Interviewer: Our starting design is a nanobody against the DNA mismatch repair protein MutT from Rhizobiaceae.

The target sequence: MNSAFKPQNDMAGWPPENTVFPVARIDLKVITGDHPFHLNEAAAAQENWKREIASNPALYDGRMIFQHRLEVSEQAVAGEGYVTPFSTFMWWRKHRERGGGFHVFAFPVAVSSDGAIIAIRMAQHTANPGQVYCAAGSMDENDIVDNRCDVEGNMRREVLEETGLDLDVAVAEPGYYATHANRSVTLFRIFRFPWTADEMLEKIRAHMLVDEEKEIDGAVAIRSADPTAHRYSSAMPPILAWFFARAEQL

The starting binder: EVQLVESGGGLVQPGGSLTLSCAASGFTSNDPAMAWYRQAPGKKRELVAGIDSDGSAKYMDSVKGRFTISRDNAKNSVYLQMNSLRAEDTAVYYCAAIRMDGDSLRDYWGQGTLVTVSS

The predicted pose of the binder on its target:
């Protein structure tokens, strides 16, 4: 053993990386106290944070929910997360191979009436500059309900804030799905809107004109699984491949 | 191919006035929504005013009654008339356009023009 912590096989039994699988239950508990990775790495995280804000002064060291233990299967995605400084998450994200945590993201997959997936492009001043994915953001203290992450509430809030779209207008397909890679799990659910892709992009344009906290610099209508069509975040290609393959099964 | 060029910035005393201009090129039909943003040192970029293709305008609360956005479609230009300027209006002002291109929605930005309000 060459360090104070060493990842054990804490992903034993997980489905293969970059595959999509259904998830029957989500149970993301929020534990009071400090994340063990934060307790061990807070000083290094703060030194890294000085470098991060020097190169991107727009970053904010907010508080987010960061997973410590996580079980992933078709039966459940269940975990123990902690409210943790974003600076600690950024440090962990830079060195994911060392373990000590997991990230859970939730994608509302917005589908137009003419069958396109509507995605956003992140602005250059954000933590994920230029990446294209579903409107989403880290879960934070506002997403805690009864000591658990409110995944659907997070999706609703992030979509509204970033795009102006109201998920309550859409018809949600039953159930959740997941994909994972590199100690990150993306939960997702399909939301079918009553508008064409052009109509949805026009609504997003109107929101962007008046949005004072402009986190996106664009949006796209995705009509194929081609993983090279845009600069996708790593979770998008598996989701696109799965979604468009489903559409062909008539 | 789309370019936005701001001009009209400068040094002005409190209570003074300036007119910013944004010359747009590379647009075809379907004139985009246009906006002015500003960014003060150490602060986030913020919306100042927006104008849709039909001339409908919106303003942030702190500039209502002092600033007027307008457009001249014949010149492909957007203007920001700034009156009753205050020290807190000091910032780099950016012109922006938000345009649909097929299946993509994109923004375009100018280089910025500095406005300094100081005695």
């Amino acid at each position: 053993m060459n360090s104070a912590f060493k990842p054990q096989n804490d992903m034993a039994g997980w489905p293969p990386e970059n595959t999509v699988f259904p998830v029957a239950r989500i149970d993301l508990k929020v534990i009071t106290g400090d994340h063990p990775f934060h307790l061990n790495e807070a000083a290094a995280a703060q030194e890294n944070w000085k470098r991060e804000i020097a190169s991107n002064p727009a970053l904010y060291d907010g508080r987010m929910i960061f997973q410590h233990r996580l079980e992933v299967s078709e039966q459940a995605v269940a975990g123990e997360g902690y409210v943790t400084p974003f600076s600690t998450f950024m440090w962990w994200r830079k060195h994911r191979e060392r373990g000590g945590g997991f990230h859970v993201f939730a994608f509302p997959v917005a589908v137009s009436s003419d069958g396109a997936i509507i995605a956003i492009r992140m602005a250059q001043h954000t933590a994920n500059p230029g990446q294209v994915y579903c409107a989403a953001g880290s879960m934070d203290e506002n997403d805690i309900v009864d000591n658990r992450c409110d995944v659907e509430g997070n999706m609703r809030r992030e979509v509204l804030e970033e795009t102006g779209l109201d998920l309550d207008v859409a018809v949600a397909e039953p159930g959740y799905y997941a994909t994972h890679a590199n100690r990150s799990v993306t939960l997702f659910r399909i939301f079918r809107f009553p508008w064409t892709a052009d109509e949805m992009l026009e609504k997003i344009r109107a929101h962007m004109l008046v949005d004072e906290e402009k986190e996106i610099d664009g949006a796209v209508a995705i009509r194929s699984a081609d993983p090279t069509a845009h600069r996708y975040s790593s979770a998008m290609p598996p989701i696109l491949a799965w979604f468009f393959a489903r559409a062909e099964q008539l | 191919e789309v370019q936005l060029v701001e001009s009209g910035g400068g040094l002005v005393q409190p209570g003074g006035s300036l007119t910013l201009s944004c010359a747009a090129s590379g647009f075809t039909s379907n004139d985009p929504a246009m906006a002015w943003y500003r960014q003060a040192p150490g602060k986030k970029r913020e919306l100042v005013a927006g104008i849709d293709s039909d001339g409908s305008a919106k303003y942030m609360d702190s500039v209502k009654g002092r600033f007027t956005i307008s457009r001249d479609n014949a010149k492909n230009s957007v203007y920001l008339q700034m009156n009753s300027l205050r020290a807190e209006d000091t910032a780099v002002y950016y012109c922006a356009a938000i345009r649909m291109d097929g299946d993509s929605l994109r923004d375009y930005w100018g280089q910025g023009t500095l406005v300094t309000v100081s005695s």

How does it sit?

Designer: Every structure and binding effect here is computed, not measured. Numbering runs sequentially along each chain, with no antibody scheme.

The binder's CDR3 loop lies along a target strand, where binder D103, L105 and D107 form backbone hydrogen bonds with target A221, A219 and D217. Binder I98, M100 and L105 rest against a neighbouring target helix, while framework residues meet target V210, E213 and K214. Each round mutates the reference, meaning the best binder so far.

Interviewer: Does D to V at position 103 hurt binding?

Designer: Yes, predicted binding falls sharply. Binder D103 forms a salt bridge with target R223 beside its backbone bond. With valine, no reliable pose emerges, plausibly because that charge pair is gone.

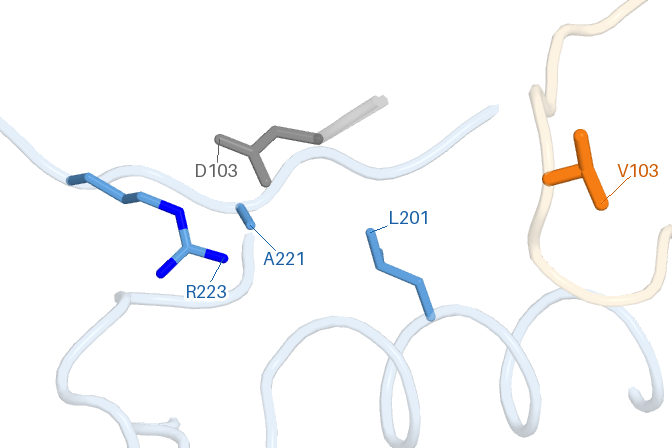
D to V at position 103, overlaid on the earlier pose, with the old side chain gray, the new one orange and target L201, A221 and R223 blue. Each close-up shows one of several predicted models, with close polar atoms joined by dashes; the text goes by what most predictions agree on, which may be fewer bonds.

Interviewer: I'm tempted to drop D to Q at position 103. Would I miss a better binder?

Designer: No, drop it; modelled binding declines steeply, and the binder's placement becomes uncertain. Glutamine is polar but neutral, so hydrogen bonding alone seems a poor substitute for the charge facing target R223.

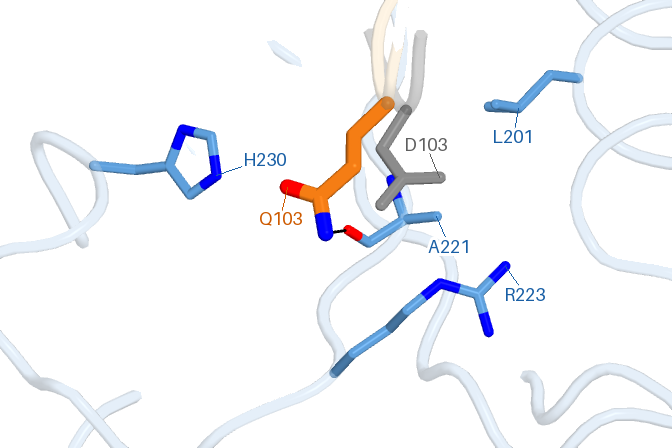
D to Q at position 103, with target L201, A221, R223 and H230.

Interviewer: With R to Y at position 106, does the binder become less sticky?

Designer: No, it is predicted to be about equally sticky. This CDR3 arginine sits near target R121, another positive charge, whereas tyrosine packs against it. Binder D52 also ends up near the like-charged target E202, which may offset any benefit. The reference stays.

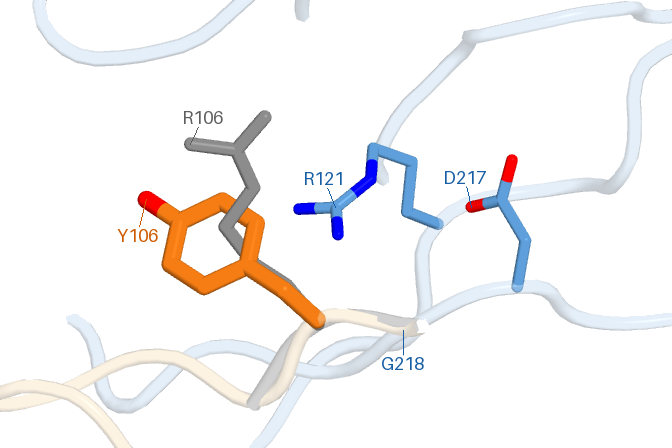
R to Y at position 106, with target R121, D217 and G218.

Interviewer: I'm worried D to S at position 103 might wreck binding. Should I be?

Designer: Yes, binding is predicted to worsen greatly, with no dependable pose. Small, polar serine fares like valine and glutamine, which points to their shared inability to form a salt bridge with target R223.

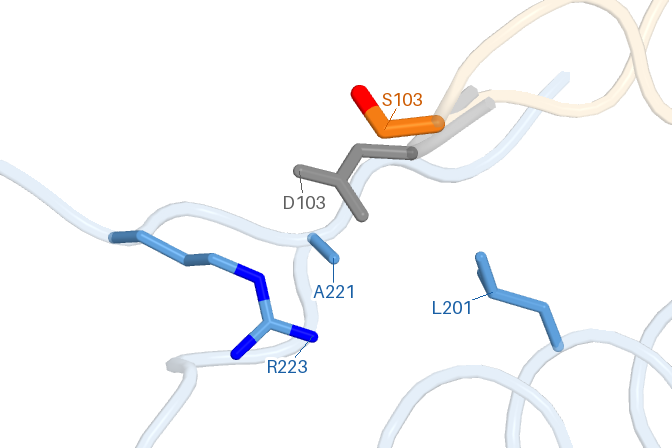
D to S at position 103, with target L201, A221 and R223.

Interviewer: Is binding gained or reduced with S to R at position 104?

Designer: Much reduced, in the prediction. This CDR3 serine only grazes target L201, A219, V220 and H230, and the variant cannot be placed with confidence. A long, positive side chain may be unwelcome near target R121 and R231.

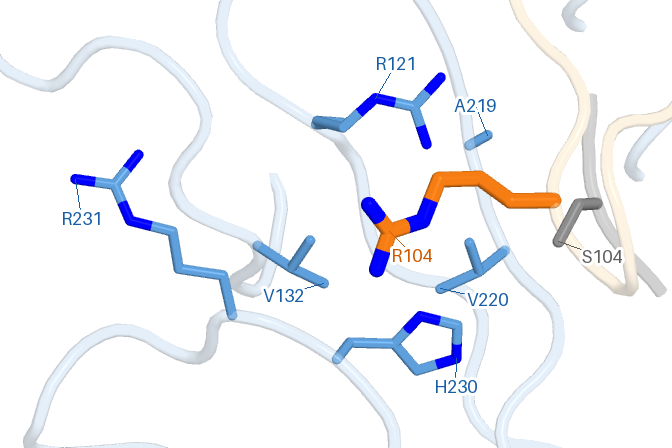
S to R at position 104, overlaid on the earlier pose, with target R121, V220, H230 and R231.

Interviewer: Does I to D at position 98 hurt binding?

Designer: Yes, the computed loss is large. Binder I98, in CDR3, lies against target R205, M208 and L209, and aspartate yields no convincing complex. Burying a charge on this largely greasy patch is probably costly.

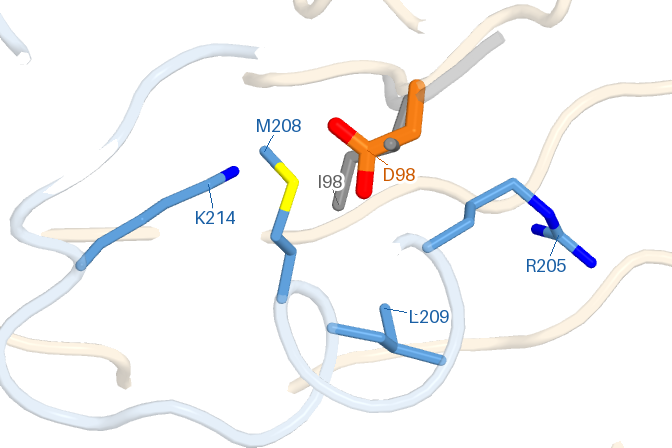
I to D at position 98, with target R205, M208, L209 and K214.

Interviewer: Would skipping L to Y at position 105 mean missing a better binder?

Designer: No, expected binding is far weaker. Binder L105 nestles among target I204, R205, M208 and A219, between helix and strand. Tyrosine leaves the pose unresolved, perhaps because its ring is too large for that groove.

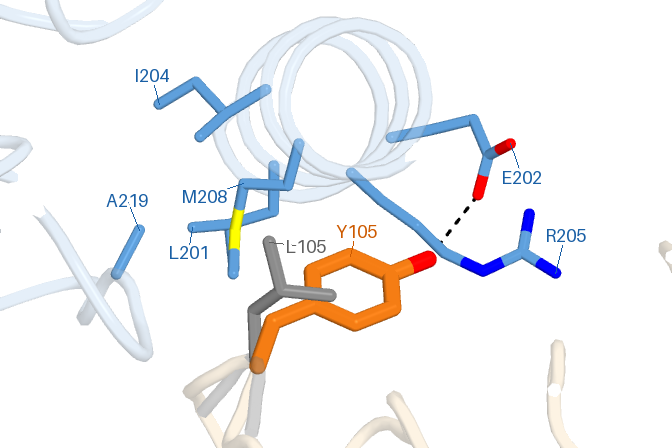
L to Y at position 105, with target I204, R205, M208 and A219.

Interviewer: Does I to Y at position 98 make the binder less sticky?

Designer: No, it is predicted to become stickier, and this variant is the new reference. Tyrosine meets the same target R205, M208 and L209 as isoleucine. Its broad ring may cover them better, supplying the nonpolar surface that aspartate lacks.

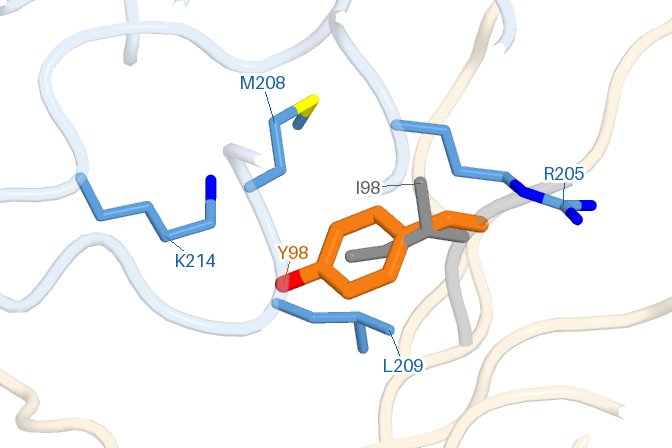
I to Y at position 98, with target R205, M208, L209 and K214.

Interviewer: Should I worry about D to N at position 31?

Designer: No, it seems to leave predicted binding alone. Binder D31, in CDR1, only brushes target R205, and asparagine makes no lasting contact, so little appears to be at stake. We keep aspartate.

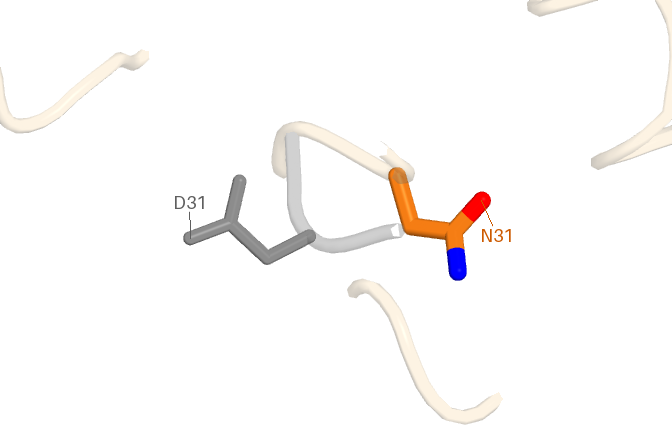
D to N at position 31, with the old binder overlaid on the new pose and no target residue close enough to draw.

Interviewer: Is binding gained or reduced with D to Y at position 107?

Designer: Modelled binding is greatly reduced. Besides its backbone bond to target D217, binder D107 forms a salt bridge with target K214. Tyrosine gives no trustworthy pose; either the lost charge or the added bulk could be responsible.

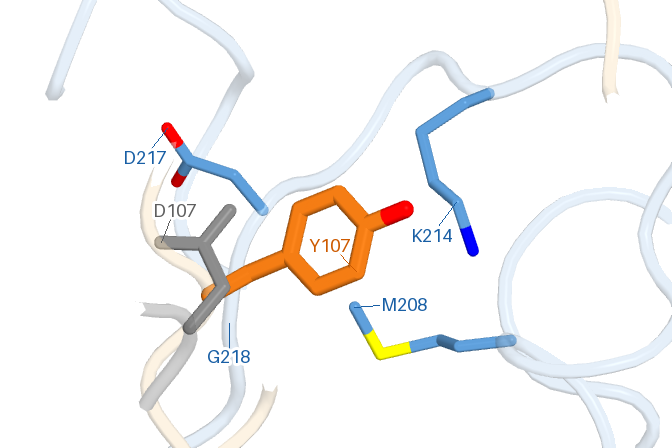
D to Y at position 107, with target M208, K214, D217 and G218.

Interviewer: Does P to I at position 32 hurt binding?

Designer: No, it is predicted to help greatly, and the mutation joins the reference. Both residues at this CDR1 position merely skim target R205, and binder D31 now approaches the like-charged target E202, so the contacts don't explain the gain. Replacing rigid proline might let the loop settle differently.

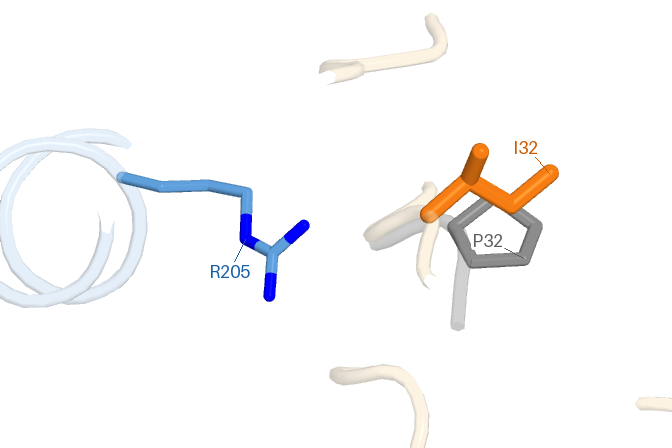
P to I at position 32, with target R205.

Interviewer: I'm tempted to drop K to I at position 58. Would I miss a better binder?

Designer: Yes, keep it; computed binding improves, making this the reference. In CDR2, lysine leans on target V210, while isoleucine meets L209, a suitably hydrophobic partner.

Elsewhere, binder Y37 gains a hydrogen bond to the target L209 backbone, Y98 gains one to target K214, and L105 reaches target L201. Binder A33 and D52 lose their packing against target L209, and L105 loses a backbone hydrogen bond to target R121. The benefit may come from this whole adjustment.

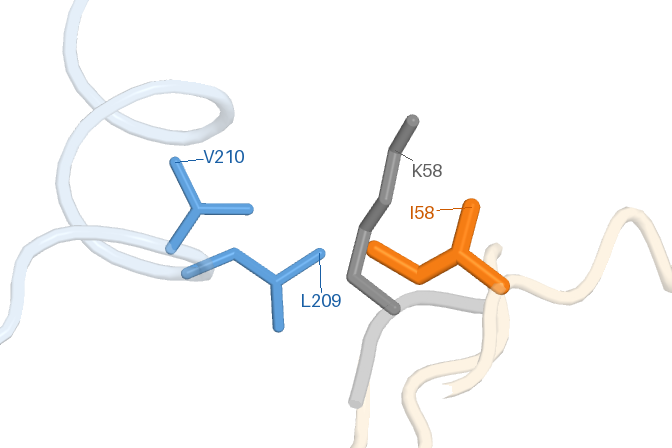
K to I at position 58, with target L209 and V210.

Interviewer: With L to H at position 105, does the binder become less sticky?

Designer: Yes, far less sticky by prediction. Leucine fills the groove lined by target L201, I204, R205, M208 and A219, while histidine gives no assured placement. Like tyrosine, it brings a flat, more polar ring where an aliphatic shape seems to fit.

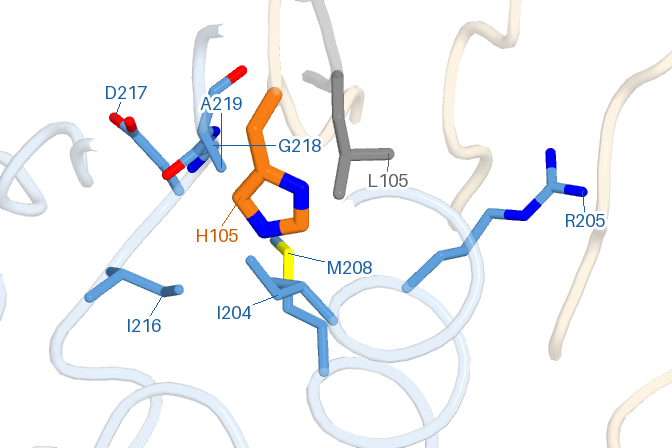
L to H at position 105, overlaid on the earlier pose, with target I204, R205, M208 and A219.

Interviewer: I'm worried S to I at position 104 might wreck binding. Should I be?

Designer: No, expected binding is about the same, so serine stays. Isoleucine packs against target V220 and H230, where serine makes only glancing contact with the target. That suggests arginine's trouble here is its charge or length, since moderate bulk is tolerated.

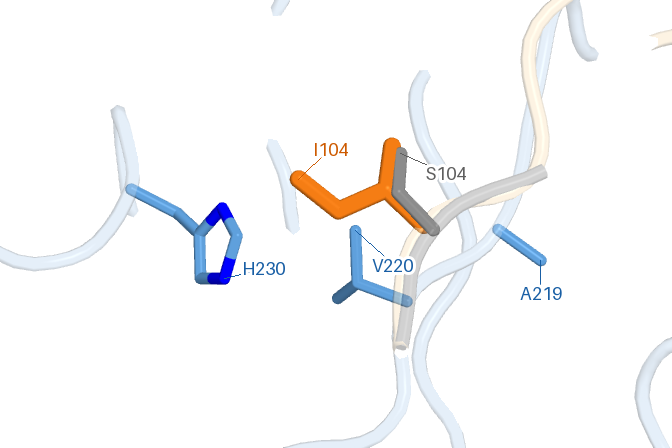
S to I at position 104, with target A219, V220 and H230.

Interviewer: Is binding gained or reduced with G to D at position 50?

Designer: Predicted binding is reduced. This CDR2 glycine lightly touches target L209. The variant adopts a different pose, with aspartate forming salt bridges to target R51 and K94, packing against W91 and H95, and hydrogen bonding to H95. The original pose may have no room for a charged side chain beside target L209.

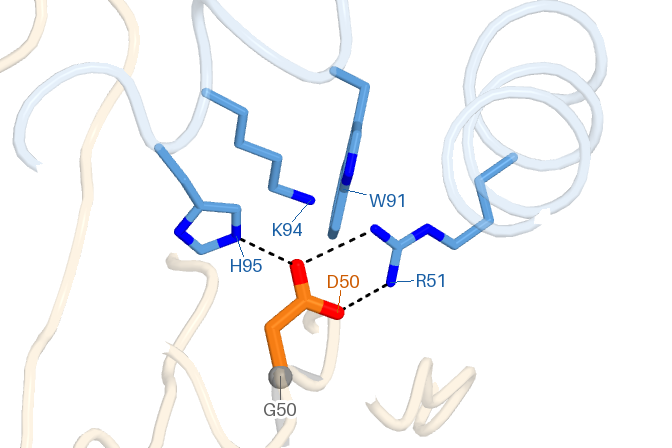
G to D at position 50, with the old binder overlaid on the new pose, and target R51, W91, K94 and H95.

Interviewer: Does M to W at position 100 hurt binding?

Designer: Yes, modelled binding suffers badly. Binder M100 stretches along the target helix over D198, L201, E202 and R205. Tryptophan produces no credible pose, perhaps because its rigid rings cannot follow that surface as flexible methionine does.

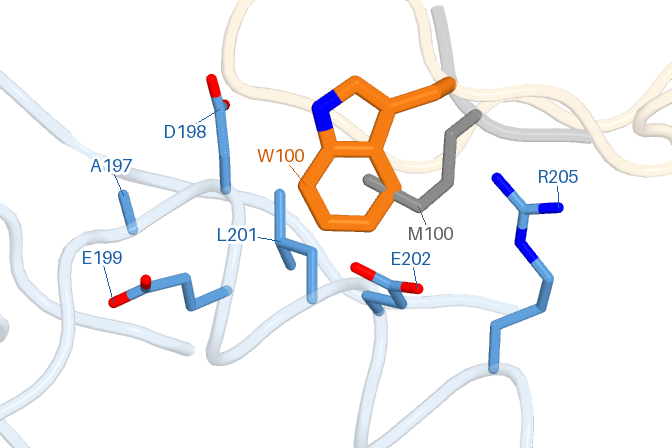
M to W at position 100, with target D198, L201, E202 and R205.

Interviewer: Which design comes out best overall?

Designer: The one carrying I to Y at position 98, P to I at position 32 and K to I at position 58. Its predicted binding is far better than the start's, and its interface is modelled with confidence.

Its sequence: EVQLVESGGGLVQPGGSLTLSCAASGFTSNDIAMAWYRQAPGKKRELVAGIDSDGSAIYMDSVKGRFTISRDNAKNSVYLQMNSLRAEDTAVYYCAAYRMDGDSLRDYWGQGTLVTVSS

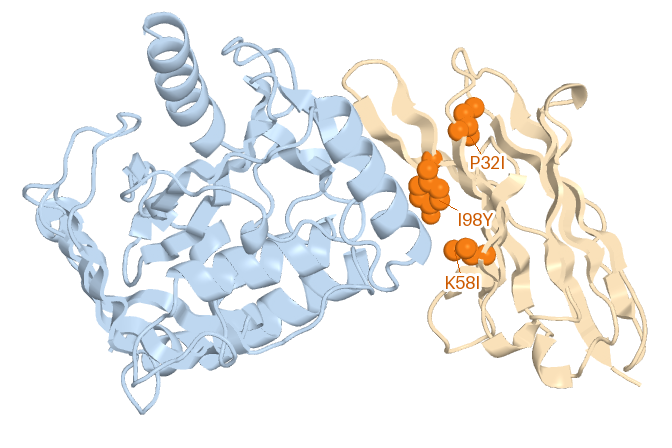
The whole final complex, with the target pale blue, the binder pale orange and the side chains that differ from the start as orange spheres.

Interviewer: What does this target want from a binder?

Designer: The predictions favor a CDR3 that pairs its backbone with the target strand while covering the adjacent helix. On the binder, that means aspartate at 103 facing target R223, leucine at 105 in the groove, aspartate at 107, flexible methionine at 100, and tyrosine at 98 over target R205, M208 and L209. Outside CDR3, they favor isoleucine at 58 against target L209, and isoleucine at 32 for less clear reasons.

Binder positions 31, 104 and 106 tolerate asparagine, isoleucine and tyrosine respectively, without clear gain. The predictions argue against removing the charge at 103, placing aspartate at 50 or 98, putting arginine at 104, or introducing bulky rings at 100, 105 or 107.